The target is a DUF3489 domain-containing protein from Nitrobacter: MDQPVKHRACSKQARVIEMLMKPEGARIGDIMKATGWQPHSVRGFFAGIIRKKLKLTLTSEAAEAVRIYKITRNTTSAASAGSKPDQAAA

The starting design is a 90-residue minibinder: MKKLTKKQLIELGTELTEEYLDLLDQGLLNPKNNPAFAKFIAIFEKIVEEEEEEEEEGEEGEVDEEEQKAFMKYYDIAAKEIKEIIKKAQ

This is the structural model for those sequences.
């Protein structure tokens, strides 16, 4: 199933999730540029949508002078990697 | 004076955050001028992080009284702003 809304008014939320799913992750500044959101809106999305609604694992780590955020697959789900690519359950 | 659990505050905050981000995506909000939502988010984010730590440890903590008071204050202000925006868009 393709992303049905992506080609028109692309969901900014879906784009942020894609950025955070990448191995390099994303900084809040990167997300702000991609969405036009303020930092507090990005943090609200992290807490309310990613962590609570979608129940995804959001981690962060300091890299030099910046903090990088990543969605990691649930550690348990990552243990079964190899049978399904990176398909997240809906 | 309502006593709310941490999970109840998180439920309220998640719904408010979803509404806010949806309006932001529709271009119905000024992304640069949302001070009440910014303060709400700072508190909401902290509560979510605390609840997730408590869940991992099998505990259930109550929200600090001052923290609940600040949460509800900024939640109410932000919720009113959202309602006003929806009303104007009708």
């Amino acid at each position: 199933m393709d992303q049905p809304v992506k080609h028109r008014a692309c969901s900014k939320q879906a784009r942020v999730i894609e950025m955070l799913m990448k191995p390099e992750g994303a900084r809040i500044g990167d997300i702000m540029k991609a969405t036009g959101w303020q930092p507090h809106s990005v943090r609200g999305f992290f807490a309310g949508i990613i962590r609570k609604k979608l129940k995804l694992t959001l981690t962060s780590e300091a890299a030099e002078a910046v903090r990088i955020y990543k969605i990691t697959r649930n550690t348990t789900s990552a243990a079964s990697a190899g049978s399904k690519p990176d398909q997240a359950a809906a | 004076m309502k006593k709310l659990t941490k999970k109840q505050l998180i439920e309220l905050g998640t719904e408010l955050t979803e509404e806010y981000l949806d309006l932001l995506d529709q271009g119905l909000l000024n992304p640069k001028n949302n001070p009440a939502f910014a303060k709400f988010i700072a508190i909401f984010e902290k509560i979510v992080e605390e609840e997730e730590e408590e869940e991992e440890e099998g505990e259930e903590g109550e929200v600090d009284e001052e923290e609940q008071k600040a949460f509800m204050k900024y939640y109410d202000i932000a919720a009113k702003e959202i309602k006003e925006i929806i009303k104007k868009a009708q």

The site is a mostly helical stretch of the target from Trp37 to Lys53, plus Lys12. Gly44, Ala47 and Gly48 form a low surface bordered by larger, often basic side chains, and the binder lays helices 1 and 2 against it. Every structure and outcome here is computed, and none has been tested experimentally. All mutations are in the binder.

## Round 1: positions 14, 20 and 37

With Thr14Leu, Tyr20Gln and Phe37Tyr in place, the binder is predicted to fall far short of the starting design. Thr14 originally rests on target Gly48, Phe37 meets target His40, and Tyr20 grazes His40 and Ser41. The variant has no reliable pose, so the cause is unclear.

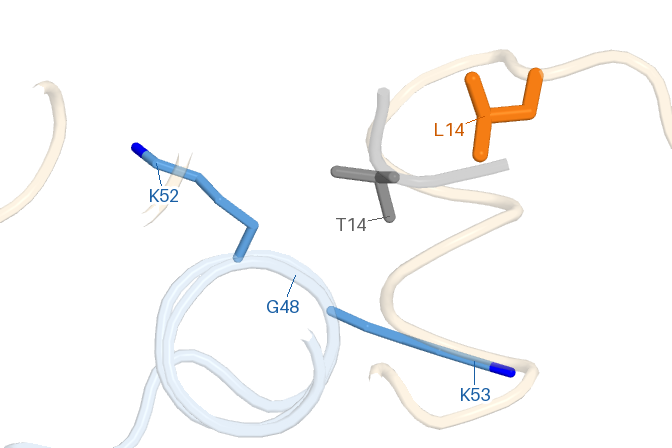
Thr14Leu overlaid on the earlier pose near target Gly48, Lys52 and Lys53, with the old side chain gray, the new one orange and target residues blue. In every panel, a dashed line is a polar contact in that particular model; only those that persist from model to model count as bonds in the text.

## Round 2: positions 25, 45 and 55

With Asp25Asn, Glu45His and Glu55Met, the binder is expected to bind much less tightly. Asn25 trades contact with target Lys12 for hydrogen bonds to Trp37 and the Ala9 backbone. His45 only brushes target Arg43, where Glu45 makes a salt bridge, and position 55 stays off the interface. Losing that bridge and some negative charge may outweigh the new bonds.

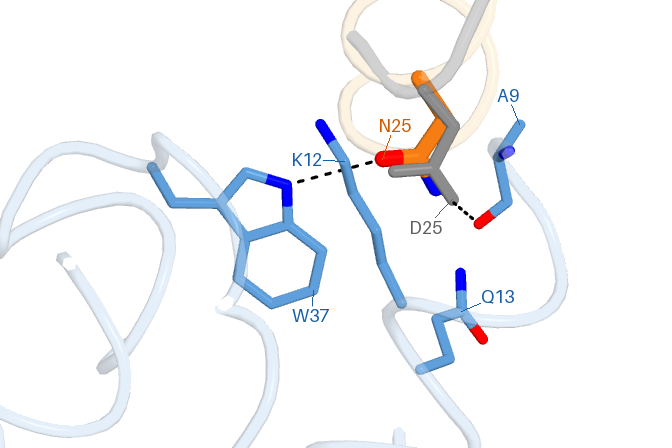
Asp25Asn with target Ala9, Lys12, Gln13 and Trp37.

## Round 3: positions 10, 21 and 45

With Ile10Arg, Leu21Phe and Glu45Arg, the modelled association seems to deteriorate sharply, leaving no dependable pose. The arginines replace residues touching target Lys52 and Arg43, so repulsion is plausible. Phenylalanine may also crowd Leu21's place against target Trp37 and Phe45.

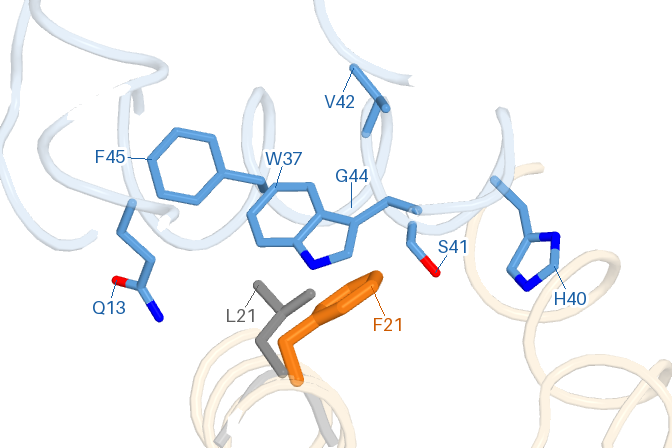
Leu21Phe overlaid on the earlier pose near target Trp37, Ser41 and Phe45.

## Round 4: positions 25, 38 and 48

The Asp25Gln, Ala38Ser and Val48Met mutant looks like a large step backward in predicted binding. The original residues touch target Lys12, His40 and the Ala47/Lys52 patch, respectively. A lost charge or a longer side chain at 48 could matter, but no trustworthy pose emerges to tell.

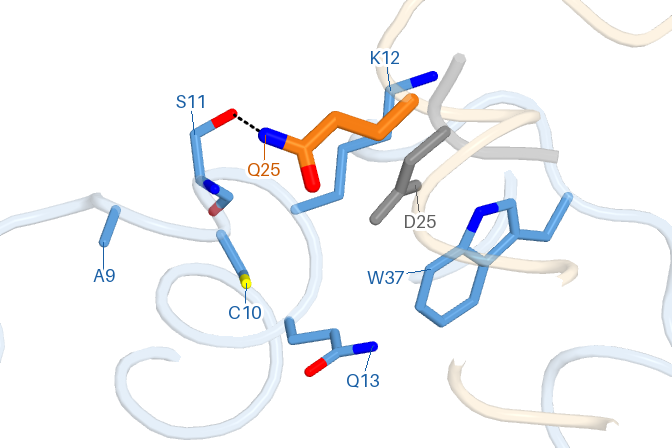
Asp25Gln with target Ala9 through Gln13 and Trp37.

## Round 5: positions 18, 49 and 52

Predicted binding after Glu18Arg, Glu49Lys and Glu52His is far worse than that of the best design so far. Glu18 forms a salt bridge with target Lys53, while Glu49 and Glu52 lie by target Arg51 and Lys52. The variant cannot be placed confidently, perhaps because positive charge now faces a basic patch.

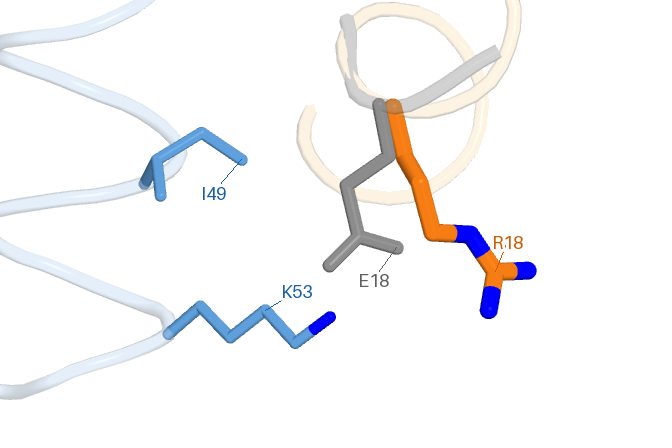
Glu18Arg overlaid on the earlier pose near target Ile49 and Lys53.

## Round 6: positions 18, 25 and 34

For Glu18Met, Asp25His and Asn34Gln, computed binding is much lower, with no settled pose. Methionine might preserve Glu18's contact with target Ile49 but cannot form its salt bridge to Lys53. His25 removes an acid beside target Lys12, while Asn34 only skims target His40 to begin with.

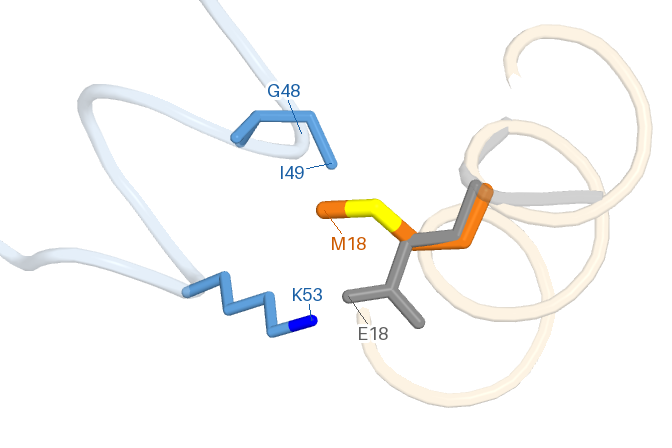
Glu18Met overlaid on the earlier pose near target Gly48, Ile49 and Lys53.

## Round 7: positions 14, 25 and 49

With Thr14Ile, Asp25Glu and Glu49Asp in place, the binder is predicted to outperform the best design so far. Ile14 keeps threonine's branched shape and its contact with target Gly48, and also reaches Lys52 and Lys53, whose hydrocarbon stems suit a nonpolar neighbor. Glu25 stays against target Lys12. Asp49 turns a glancing contact with target Arg51 into a salt bridge, although binder Glu52 loses its packing against Lys52.

Added packing and the new bridge are both plausible contributors. All three mutations carry forward.

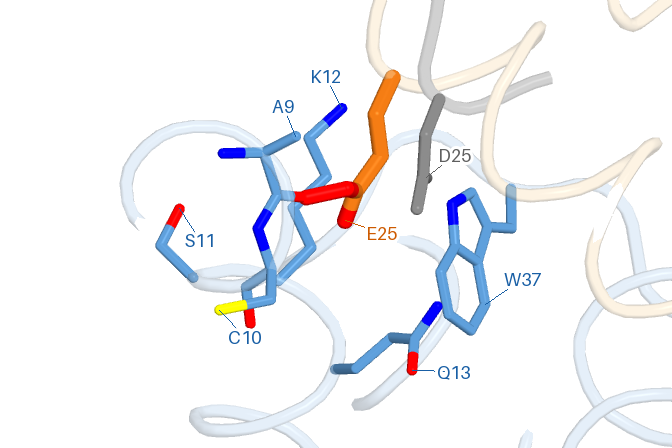
Asp25Glu with target Ala9 through Gln13 and Trp37.

## Round 8: positions 10, 34 and 63

With Ile10Val, Asn34Asp and Val63Ala, the binder is expected to bind about as tightly. The smaller Val10 still meets target Lys52, and loop residue 63 has no lasting target contact either way. Asp34 gains a hydrogen bond to target His40 without an evident net benefit. The round 7 design stays.

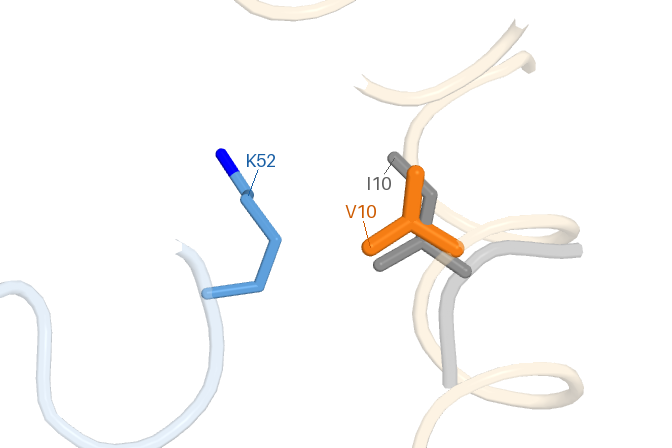
Ile10Val with target Lys52.

## Round 9: positions 17, 20 and 22

With Thr17Val, Tyr20Phe and Asp22Leu, the modelled association seems to improve. Val17 swaps a hydroxyl for a methyl, keeping target Gly44 and adding Ile49, which plausibly suits this nonpolar surface. Phe20 only grazes target Ser41, and position 22 remains off the interface. Binder Glu25 also gains a hydrogen bond to the target's Ser11 backbone. No mutation can be credited alone, and all three carry forward.

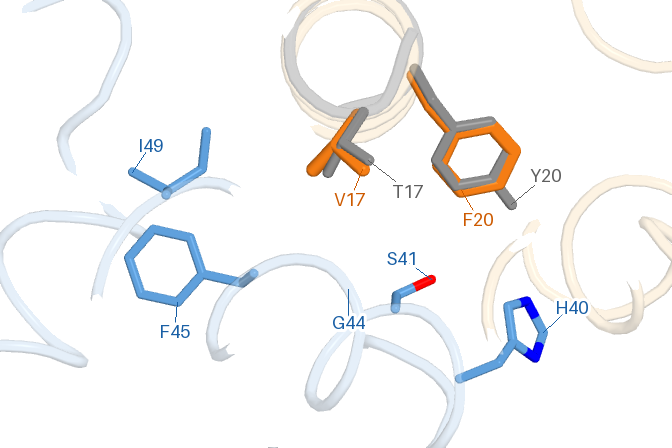
Thr17Val and Tyr20Phe with target His40, Ser41, Gly44, Phe45 and Ile49.

## Round 10: positions 21, 25 and 45

The Leu21Phe, Glu25Gln and Glu45Asp mutant looks like a major setback in predicted binding and lacks a credible pose. Phe21 again adds bulk by target Trp37 and Phe45. Gln25 neutralizes a residue that touches target Cys10 and hydrogen-bonds to Ser11, and the shorter Asp45 may struggle to reach target Arg43.

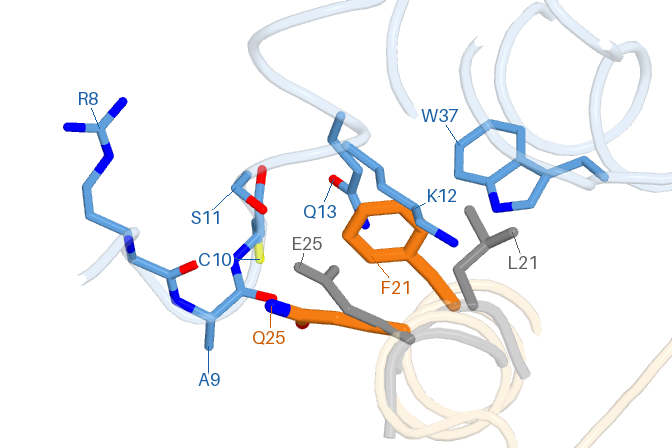
Glu25Gln and Leu21Phe overlaid on the earlier pose near target Arg8 through Gln13 and Trp37.

## Round 11: positions 24, 32 and 45

Predicted binding after Leu24Lys, Lys32Arg and Glu45Asp is far worse than that of the best design so far. Lys24 puts a charge where leucine covers target Trp37, while loop residue 32 previously just skims target Gln38. With no firm pose, Lys24 and the shortened acid facing target Arg43 both remain suspects.

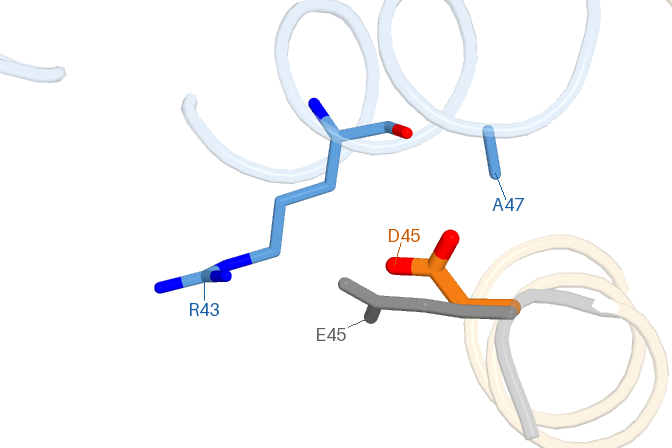
Glu45Asp overlaid on the earlier pose near target Arg43 and Ala47.

## Round 12: positions 25, 38 and 45

For Glu25Leu, Ala38Lys and Glu45Asp, computed binding is much lower, and placement is uncertain. Leucine's side chain cannot hydrogen-bond to target Ser11, and lysine may crowd target His40. Glu45Asp recurs in rounds 10 to 12, suggesting that length matters at 45, though it never appears alone.

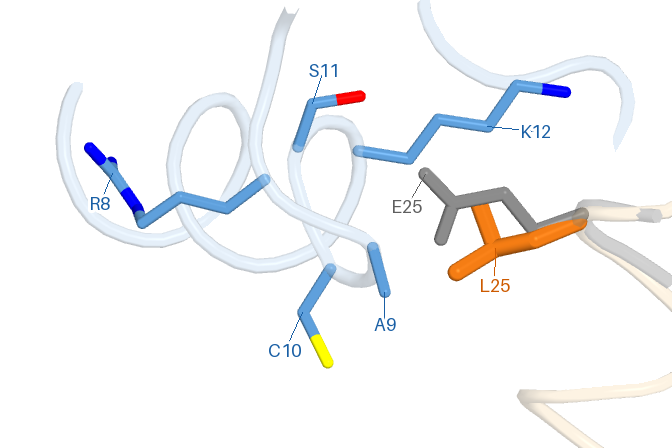
Glu25Leu overlaid on the earlier pose near target Arg8 through Lys12.

## Round 13: positions 41, 45 and 48

With Ile41Asn, Glu45His and Val48Gln in place, the binder is predicted to underperform the best design so far by a wide margin. These helix 2 positions leave target Arg43, Gly44 and Lys52 as the binder adopts a different pose. Asn41, His45 and Gln48 instead hydrogen-bond to the target's Glu64 backbone, Arg67 and Tyr69, respectively. Losing nonpolar packing and a salt bridge together probably undermines the original fit.

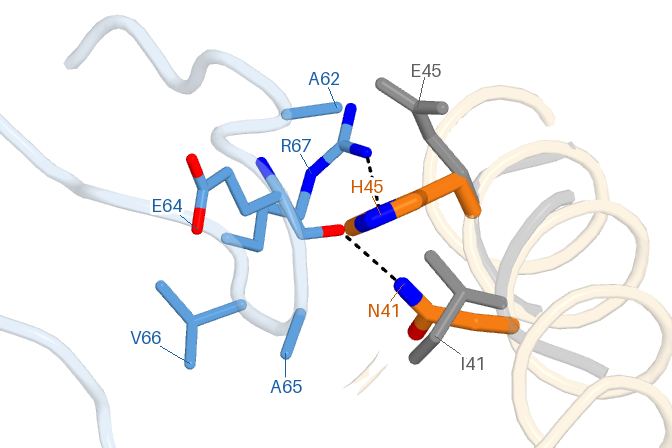
Glu45His and Ile41Asn, with the old binder overlaid on the new pose, near target Ala62 and Glu64 through Arg67.

## Round 14: positions 20, 38 and 45

With Phe20Tyr, Ala38Ile and Glu45Lys, the binder is expected to bind far less tightly, and no convincing pose appears. Tyr20 merely restores the starting residue near target Ser41. Likelier causes are isoleucine's bulk against target His40 and a positive charge replacing the partner of target Arg43.

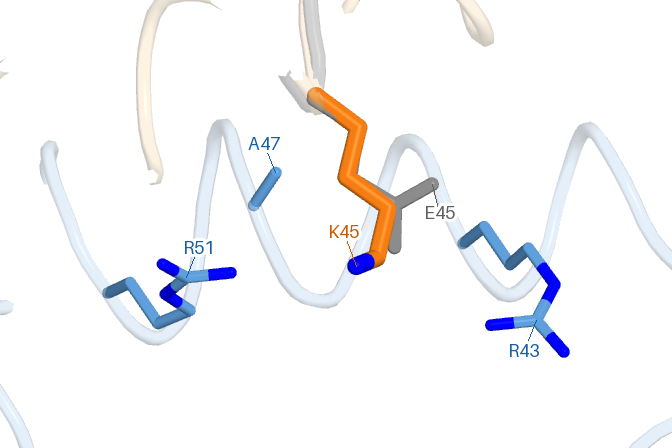
Glu45Lys overlaid on the earlier pose near target Arg43, Ala47 and Arg51.

## Round 15: positions 14, 18 and 52

With Ile14Phe, Glu18Ile and Glu52Gln, the modelled association seems to deteriorate badly, without a reliable pose. A phenyl ring may not fit Ile14's spot over target Gly48. The other mutations remove the acids that pair with target Lys53 and, in the best design so far, Arg51 and Lys52.

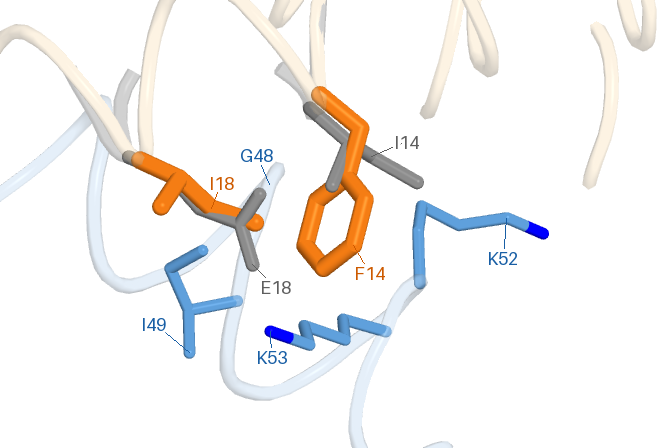
Ile14Phe and Glu18Ile overlaid on the earlier pose near target Gly48, Ile49, Lys52 and Lys53.

## Round 16: positions 21, 34 and 49

The Leu21Tyr, Asn34Thr and Asp49Trp mutant looks like a big step backward in predicted binding. Tyr21 keeps target Trp37 and Phe45, adds Gly44 and Ile49, and hydrogen-bonds to the Ser41 and Phe45 backbone. However, binder Ile14 loses target Gly48 and Lys53, and binder Glu18 loses Ile49, as though the ring shifts helix 1. Trp49 forfeits the salt bridge to target Arg51, and Thr34 makes no lasting contact.

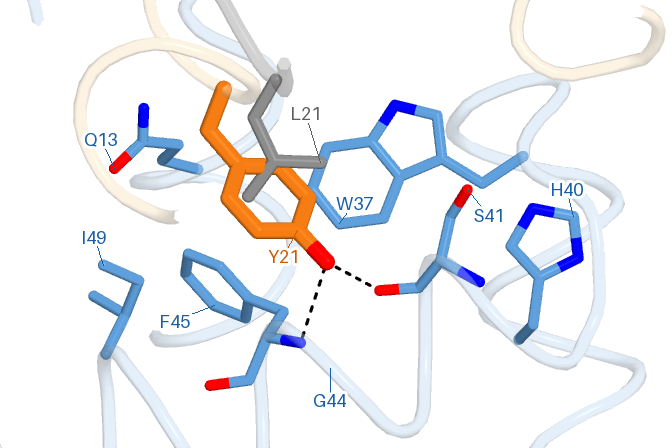
Leu21Tyr with target Trp37, Ser41, Gly44, Phe45 and Ile49.

## Round 17: positions 17, 45 and 52

Predicted binding after Val17Leu, Glu45Trp and Glu52Trp is far worse than that of the best design so far, with no dependable pose. Leucine may crowd target Gly44 and Ile49. The bulky tryptophans cannot replace the salt bridges to target Arg43, Arg51 and Lys52.

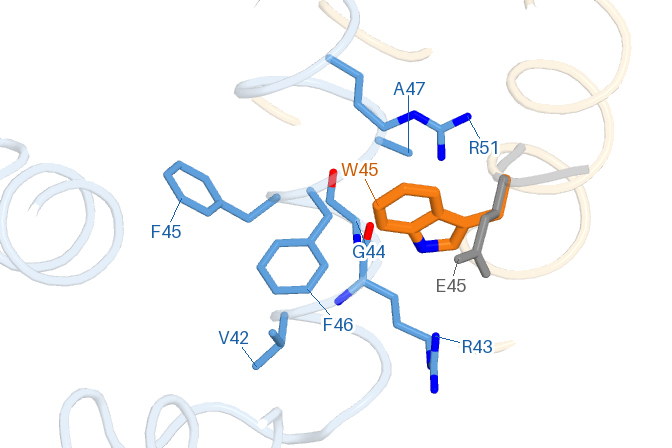
Glu45Trp overlaid on the earlier pose near target Arg43, Gly44, Ala47 and Arg51.

## The resulting design

The best design overall comes from round 9. It carries Thr14Ile, Thr17Val, Tyr20Phe, Asp22Leu, Asp25Glu and Glu49Asp, and has a confidently modelled interface with better predicted binding than the start: MKKLTKKQLIELGIELVEEFLLLLEQGLLNPKNNPAFAKFIAIFEKIVDEEEEEEEEGEEGEVDEEEQKAFMKYYDIAAKEIKEIIKKAQ

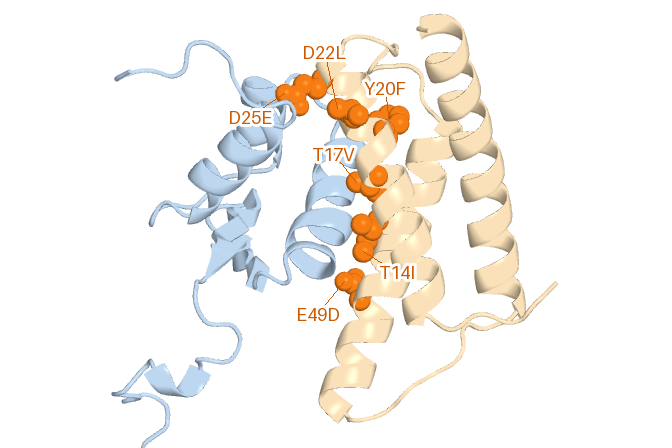
The whole complex, with the target pale blue, the binder pale orange and side chains that differ from the start as orange spheres.

## What the target wants

Mutations come in groups, so preferences at single positions are inferences. The predictions favor compact nonpolar side chains on helix 1: Ile14 over target Gly48, Val17 against Gly44 and Ile49, Leu21 and Leu24 by Trp37, and isoleucine or valine at 10 by Lys52. On helix 2, binder Phe37 and Ala38 meet target His40, while Ile41, Phe44 and Val48 cover the stretch from Arg43 to Lys52.

Around this core they favor acids: binder Glu18 for target Lys53, Glu45 for Arg43, Asp49 for Arg51, Glu51 for Lys52, Glu52 for both Arg51 and Lys52, and Glu25 hydrogen-bonded to Ser11. Every variant that replaces Glu45, even with aspartate, is predicted to bind far worse.

The predictions argue against neutralizing or reversing these acids, making the core polar, putting aromatic rings at 14 or 21, and enlarging Ala38. They give new hydrogen bonds little reward when established packing or salt bridges are lost alongside them.